# Designing a minibinder against a hemerythrin-like domain-containing protein

The target is a bacterial hemerythrin-like domain-containing protein.

Target sequence: MSILVEELKQEHITIIETLKKTKELGFSSEEGQNTFRAAKKIFLSHLEKEDAKFYPVLYKAAEKDRNLKENLDIFANDMDKISKKVLDFFDKYSTGGSGIEFAKDFGTLYATVTQRIRREETIIYKKYDALNN

Starting minibinder: MEEEIDKELEFIAKLFDKVYEYVEKISKNMSPEEKEKDEKYAEKVFDLMFELSEKLEEKFEQQ

The predicted pose of the binder on its target:
């Protein structure tokens, strides 16, 4: 496993743990809201690292591999849609939230983030490591 | 097995929306007091669904 993939996987662990901590602390608490905003910052920084360091390596390899290029375009488009949904949830509650709509949206956020992480680690991170053997 | 966990997480994410839609549908004829009680119940259901999501994440990490 490459150093970059190790870093990205560790960031995934931190994102999940920060979301769980938000629920433990309670979103109506100041500590819970600060933890939620920290989760957004970590998620954004993670996306920026992927765009800057991870995807360019795969797209360079795809210049001579049409099948890889097509698969990357589909995968990257799907991940962009999921990331937009995640960021929309963070923005919706950036100044607070409560009640049943928040509970539904937060649960959706957690499941969606977890699904994104699983797809990255089982599909595209493995492709990256295969190229850097 | 990995595909099954991915599909289970996708299902749970959609299930939050479906449960919310159902609660909103049944609550539209309720008094404010009845609505508040049902919303508290729904919050407990969402807490259980969140716990299920956590267990799926833990199962994934153990693979």
């Amino acid at each position: 496993m490459s150093i970059l993939v190790e870093e990205l996987k560790q960031e995934h662990i931190t994102i999940i743990e920060t979301l769980k901590k938000t629920k433990e602390l309670g979103f109506s608490s100041e500590e819970g809201q600060n933890t939620f905003r920290a989760a957004k910052k970590i998620f954004l920084s993670h996306l920026e690292k992927e765009d800057a360091k991870f995807y360019p390596v795969l797209y360079k390899a795809a210049e001579k591999d049409r099948n890889l290029k097509e698969n990357l375009d589909i995968f990257a488009n799907d991940m962009d849609k999921i990331s937009k949904k995640v960021l929309d949830f963070f923005d919706k509650y950036s100044t607070g939230g409560s009640g049943i709509e928040f509970a539904k949206d937060f649960g959706t956020l957690y499941a969606t983030v977890t699904q994104r992480i699983r797809r990255e680690e089982t599909i595209i991170y493995k492709k990256y490591d295969a190229l850097n053997n | 097995m990995e595909e099954e966990i991915d599909k289970e997480l996708e299902f749970i994410a959609k299930l939050f929306d479906k449960v919310y839609e159902y609660v909103e549908k049944i609550s539209k004829n309720m008094s404010p007091e009845e609505k508040e009680k049902d919303e508290k119940y729904a919050e407990k259901v969402f807490d259980l669904m969140f716990e299920l999501s956590e267990k799926l994440e833990e199962k994934f990490e153990q693979q």

All structures and outcomes here are computed rather than measured, and each effect comes from comparing predicted interfaces.

## Along the binder's second helix

If E43L is made in the starting design, the binder is predicted to bind the target better. Position 43, in helix 2, rests against the target's Ile100 both before and after. Leucine offers that nonpolar side chain a hydrocarbon surface in place of a carboxylate, which probably explains the gain. This variant becomes the reference, the best design so far and the basis for the next round.

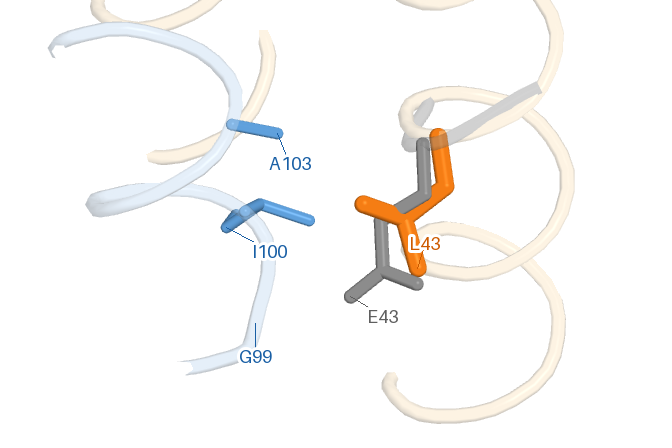
E43L beside the target's Gly99, Ile100 and Ala103, with the old side chain gray, the new one orange and target residues blue. Dashes in these pictures mark polar contacts in a single prediction; only those that persist from model to model count as bonds in the text.

It is through E61R that the reference is next modified, and its predicted affinity rises. Near the end of helix 2, the binder's Glu61 lies close to the like charge of the target's Glu121, whereas arginine forms a salt bridge with it. Turning repulsion into attraction seems to outweigh the loss of a bridge between binder Glu57 and target Lys20. Arg61 joins Leu43 in the reference.

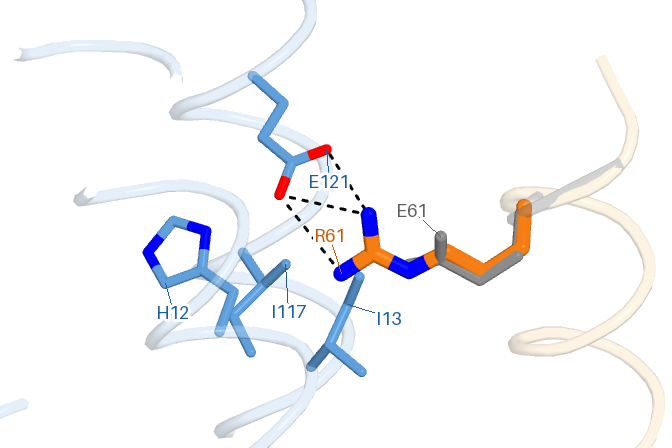
E61R with the target's His12, Ile13, Ile117 and Glu121.

As a variant of the reference, F46L is predicted to be a far weaker binder. Phe46, in helix 2, lies against the target's Ile100, Ala103 and Lys104. Leucine keeps Ala103 but trades the other two for Lys23 and Phe106, and the binder shifts. Its Glu39 and Ala42 gain contacts around target Gly99 and Ile100, while its Glu2, Ile5 and Asp6 lose contacts with target Arg118 and Gln115. The broad ring may help seat the whole binder, so Phe46 stays.

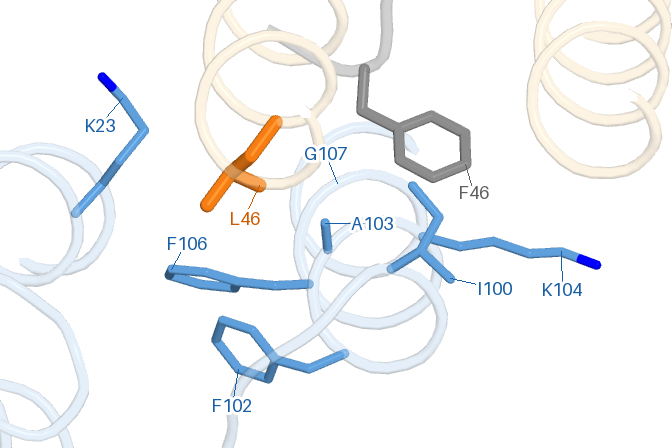
F46L among the target's Lys23, Ile100, Phe102, Ala103, Lys104, Phe106 and Gly107.

## The first helix and its surroundings

Incorporating L9M and E54K together is expected to reduce affinity. In helix 1, methionine touches the target's Thr114 and Gln115 just as leucine does. In helix 2, Lys54 keeps the contact with target Tyr110 and adds one with target Lys20, bringing two positive side chains together. The backbone of binder Asp6 also loses its hydrogen bond to target Gln115. Charge repulsion or a poorer fit of the flexible methionine could be responsible, and neither mutation is kept.

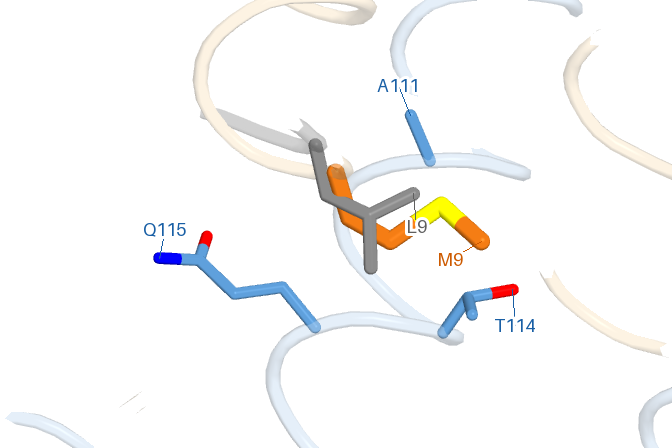
L9M beside the target's Ala111, Thr114 and Gln115.

If we introduce E3R, what the model shows is essentially steady binding. Both glutamate and arginine at this early position of helix 1 only graze the target's Arg118, probably too distantly for the charge reversal to matter. The reference is unchanged.

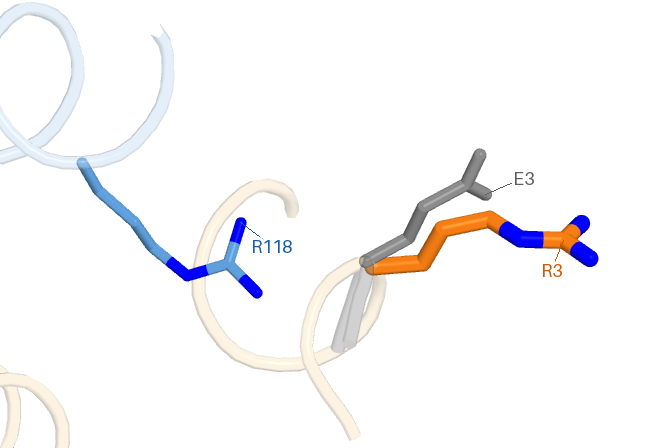
E3R near the target's Arg118.

For the F16E variant, the computed verdict is strongly detrimental. The ring of Phe16, in helix 1, covers the target's Lys104 and Gly107. Glutamate touches Gly107 and Thr108 instead and forms no salt bridge with the lysine. Glycine has no side chain and leaves room for a large flat group, so the likely cost is exchanging that group for a charge that prefers water. A new contact between binder Ala42 and target Ile100 does not compensate, and Phe16 remains.

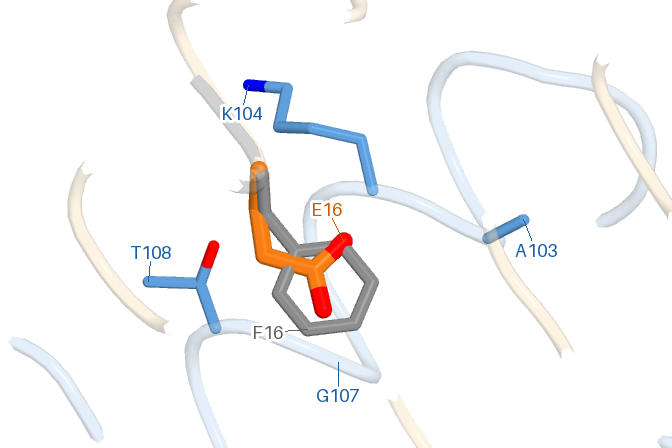
F16E with the target's Ala103, Lys104, Gly107 and Thr108.

If L9V and E24D are made together, the binder is predicted to bind far worse. In the reference, Leu9 rests on the target's Thr114 and Gln115, while Glu24, further along helix 1, scarcely reaches target Ile100. The variant cannot be placed reliably on the target, so its contacts are unknown. Valine's shorter reach is a plausible cause, but both new residues also suit a helix less well than those they replace. The pair is discarded.

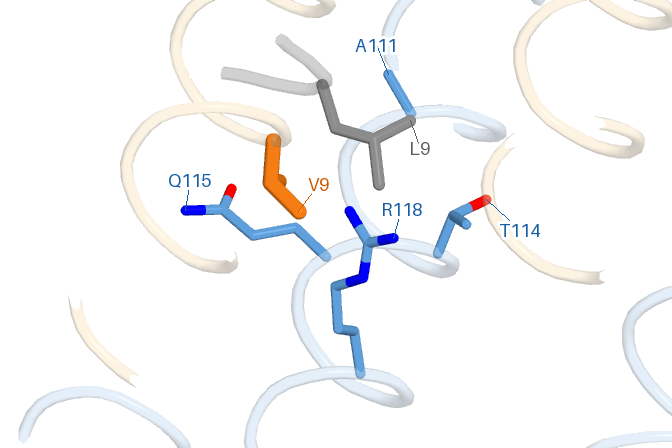
L9V with the target's Ala111, Thr114, Gln115 and Arg118.

It is through E10S and F46L that the reference is now altered, and its predicted affinity falls steeply. Glu10, in helix 1, only brushes the target's Gln115, and serine makes no lasting contact. Leu46 again leaves target Ile100 and Lys104 for Lys23 and Phe106. The binder shifts and loses the same contacts at Glu2, Ile5 and Asp6, although its Phe16, Ala42 and Met49 gain others. Since F46L alone produces a large decline, the serine's effect cannot be judged. Neither is retained.

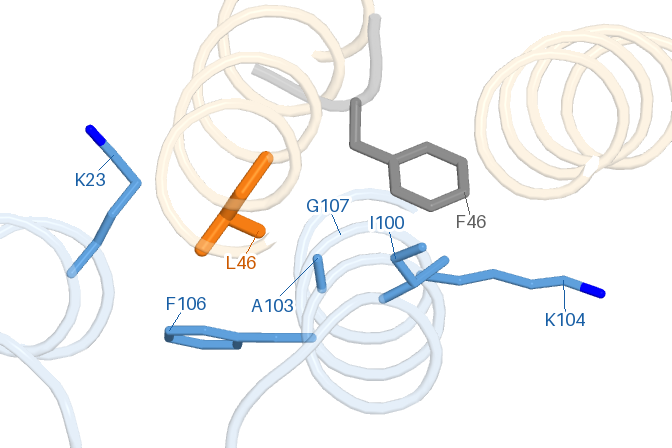
F46L with the target's Lys23, Ile100, Ala103, Lys104, Phe106 and Gly107.

As a variant of the reference, the helix 1 pair I12E and D17V is a much weaker binder in the model. Ile12 hardly touches the target's Ala111, whereas Glu12 forms a salt bridge with target Arg118. Val17 gives up the aspartate's bridge to target Lys104 and finds no steady partner. Meanwhile, binder Glu2 and Ile5 lose contacts with Arg118, and Asp6 loses its backbone hydrogen bond to target Gln115. The new bridge may draw Arg118 away from its existing partners, though the two mutations cannot be separated. Both are set aside.

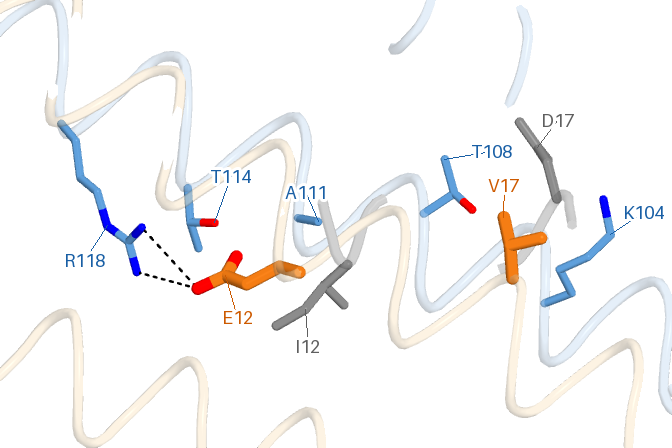
I12E and D17V with the target's Lys104, Thr108, Ala111, Thr114 and Arg118.

## Around the target's Arg118 and Glu121

Incorporating F60R is predicted to lower affinity. Phe60, late in helix 2, lies against the target's Arg118 and Glu121. Arg60 still touches Arg118 and forms a salt bridge with Glu121, but binder Arg61 then switches from Glu121 to target Glu17. The variant thus exchanges one partner of Glu121 for another while losing an aromatic surface and placing a positive charge beside Arg118, probably a poor trade. Phe60 is kept.

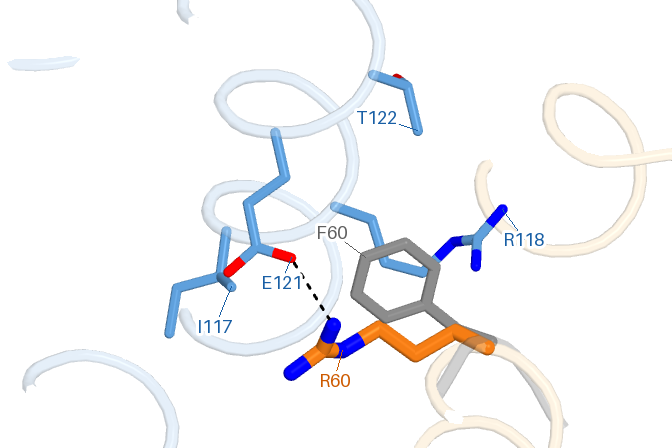
F60R among the target's Ile117, Arg118, Glu121 and Thr122.

If we introduce E2D and A13I, what the model shows is tighter binding. In the binder's N-terminal loop, Asp2 preserves the backbone hydrogen bond to target Arg118 and replaces the glutamate's salt bridge with close contacts to Arg118 and Thr122. In helix 1, Ala13 barely reaches the target's Thr108, Ala111 and Thr112, whereas isoleucine settles against the latter two, plausibly filling an empty space. Binder Asp6 also gains a salt bridge with target Arg119. Neither mutation can be credited alone, and both enter the reference.

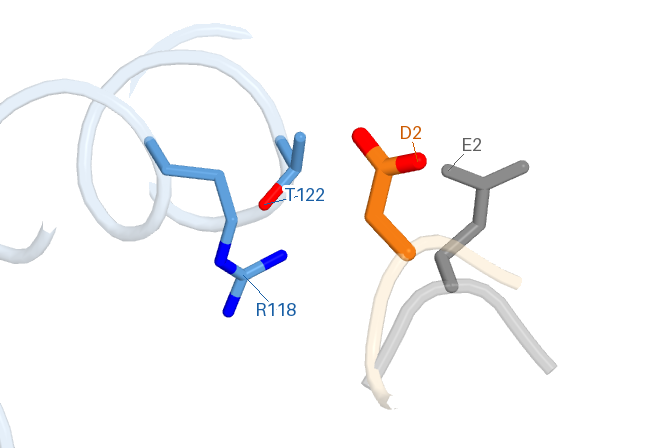
E2D beside the target's Arg118 and Thr122.

For E57I combined with F60W, the computed verdict is detrimental. In helix 2, Ile57 touches the target's Ile16 and Thr114 just as glutamate does. Trp60 keeps the phenylalanine's contacts with target Arg118, Glu121 and Thr122 and adds Ile117, while binder Leu9 loses touch with target Ala111. The contacts do not clearly explain the decline, though the bulkier side chains may disturb the fit nearby. The reference stands.

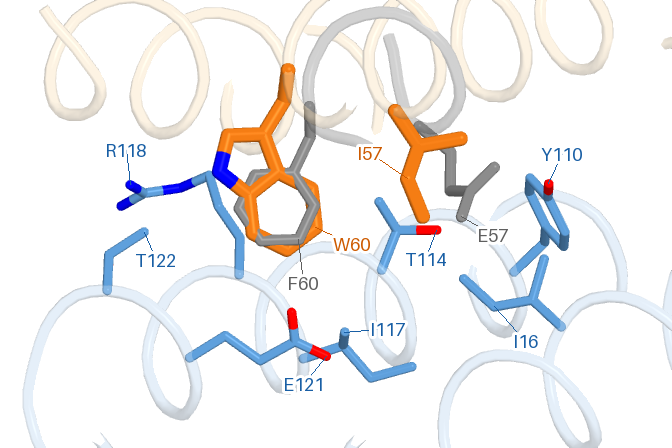
F60W and E57I with the target's Ile16, Tyr110, Thr114, Ile117, Arg118, Glu121 and Thr122.

If D6E is made, the binder is expected to bind about equally well. At this helix 1 position, glutamate preserves the salt bridges to the target's Arg118 and Arg119 and a hydrogen bond to its Gln115. The backbone hydrogen bond and packing against Gln115 disappear, as do the contacts of binder Leu9 with target Ala111 and binder Phe46 with target Ile100. The charge seems to matter more than side-chain length, and losing that backbone bond need not be costly in itself. Asp6 stays.

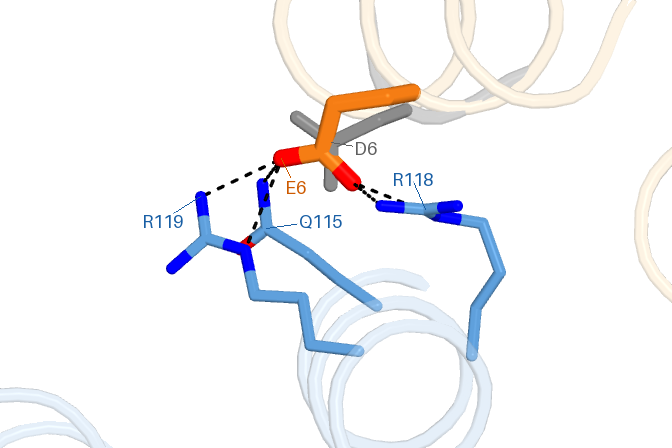
D6E with the target's Gln115, Arg118 and Arg119.

## Across the target helix from Ile100 to Arg119

It is through E10K and Y20F, both in helix 1, that the binder is next modified, and its predicted affinity falls. Glu10 hydrogen-bonds to the target's Gln115 in the current reference; lysine loses that bond and sits near the positive target Arg119. Binder Asp6 also loses its backbone bond to Gln115. Phe20 keeps the tyrosine's contacts with target Ile100, Glu101 and Lys104. Charge repulsion is the more evident explanation, although a role for the missing hydroxyl cannot be excluded. Neither mutation is adopted.

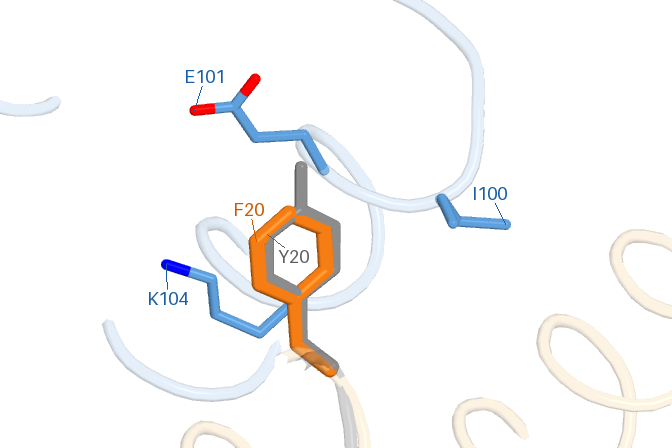
Y20F beside the target's Ile100, Glu101 and Lys104.

As a variant of the present reference, which carries Asp2 and Ile13, F46L is again predicted to be a far weaker binder. Leucine once more exchanges the target's Ile100 and Lys104 for Lys23 and Phe106. Binder Tyr20, Glu39 and Ala42 gain nearby contacts, but Asp6 loosens its hold on target Gln115 and Ile13 leaves target Thr112. The repeated result suggests that hydrophobicity at position 46 is insufficient without the ring's size and shape. Phe46 is retained.

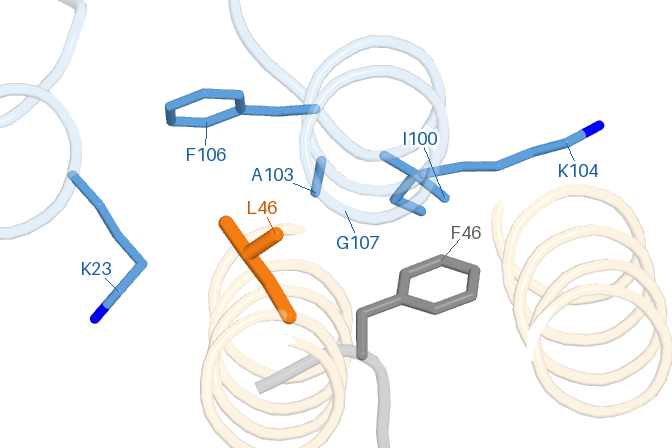
F46L amid the target's Lys23, Ile100, Ala103, Lys104, Phe106 and Gly107.

Incorporating D6E with S53A is predicted to leave affinity about the same. Glu6 again keeps its salt bridges to the target's Arg118 and Arg119, and Ala53, in helix 2, rests on target Tyr110 as serine does. Binder Glu10 gains a bridge to Arg119, and Phe50 and Glu57 reach target Gly107 and Tyr110 respectively, while Leu9 and Ile13 lose contacts with target Ala111 and Thr112. Because D6E alone is also neutral, the serine hydroxyl appears dispensable. The reference is unchanged.

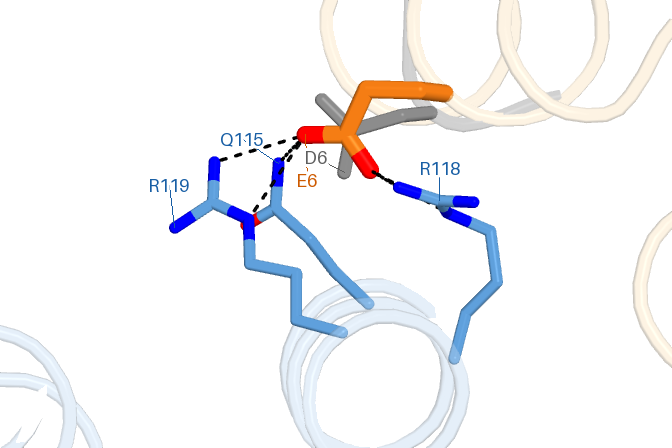
D6E beside the target's Gln115, Arg118 and Arg119.

## What the target wants from a binder

The best design carries E2D, A13I, E43L and E61R. It has a confidently modelled interface and is predicted to bind far better than the starting design.

Final minibinder: MDEEIDKELEFIIKLFDKVYEYVEKISKNMSPEEKEKDEKYALKVFDLMFELSEKLEEKFRQQ

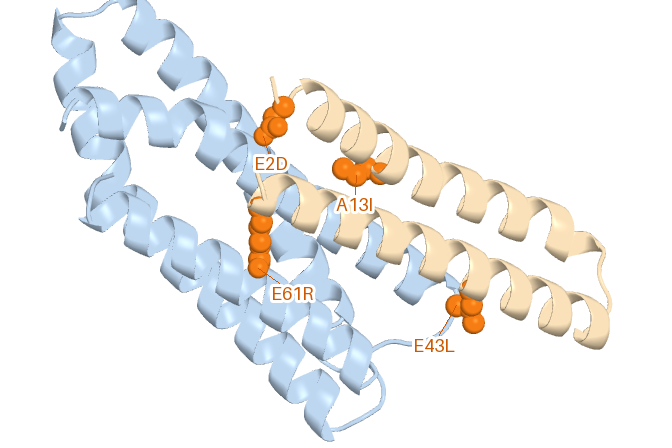
The whole final complex, with the target pale blue, the binder pale orange and side chains that differ from the start shown as orange spheres.

The predictions favor a largely nonpolar face laid along the target helix that runs from Ile100 to Thr122. The clearest preferences are for the binder's Phe46, against target Ile100, Ala103 and Lys104, and its Phe16, over target Lys104 and Gly107. Leucine is favored over glutamate at binder position 43, and phenylalanine over arginine at 60. Binder Leu9, Ile13 and Tyr20 extend this face, although their positions are varied only in paired mutations. Binder Phe50, against target Lys23, Phe106 and Tyr110, and the salt bridge from binder Asp47 to target Lys23 remain untested.

Around this face, the predictions favor complementary charge. Either acidic residue serves at binder position 6, facing target Arg118 and Arg119. Arginine is preferred to glutamate at 61, near target Glu121, although its salt bridge is not among the final model's contacts. Binder position 3 tolerates a charge reversal, and position 53 appears to accept either serine or alanine.

The predictions argue most strongly against leucine at binder position 46 and glutamate at 16. More tentatively, they disfavor lysines near the target's Lys20 or Arg119, a shorter side chain at binder position 9, extra bulk at 57 and 60, and new salt bridges that displace existing contacts.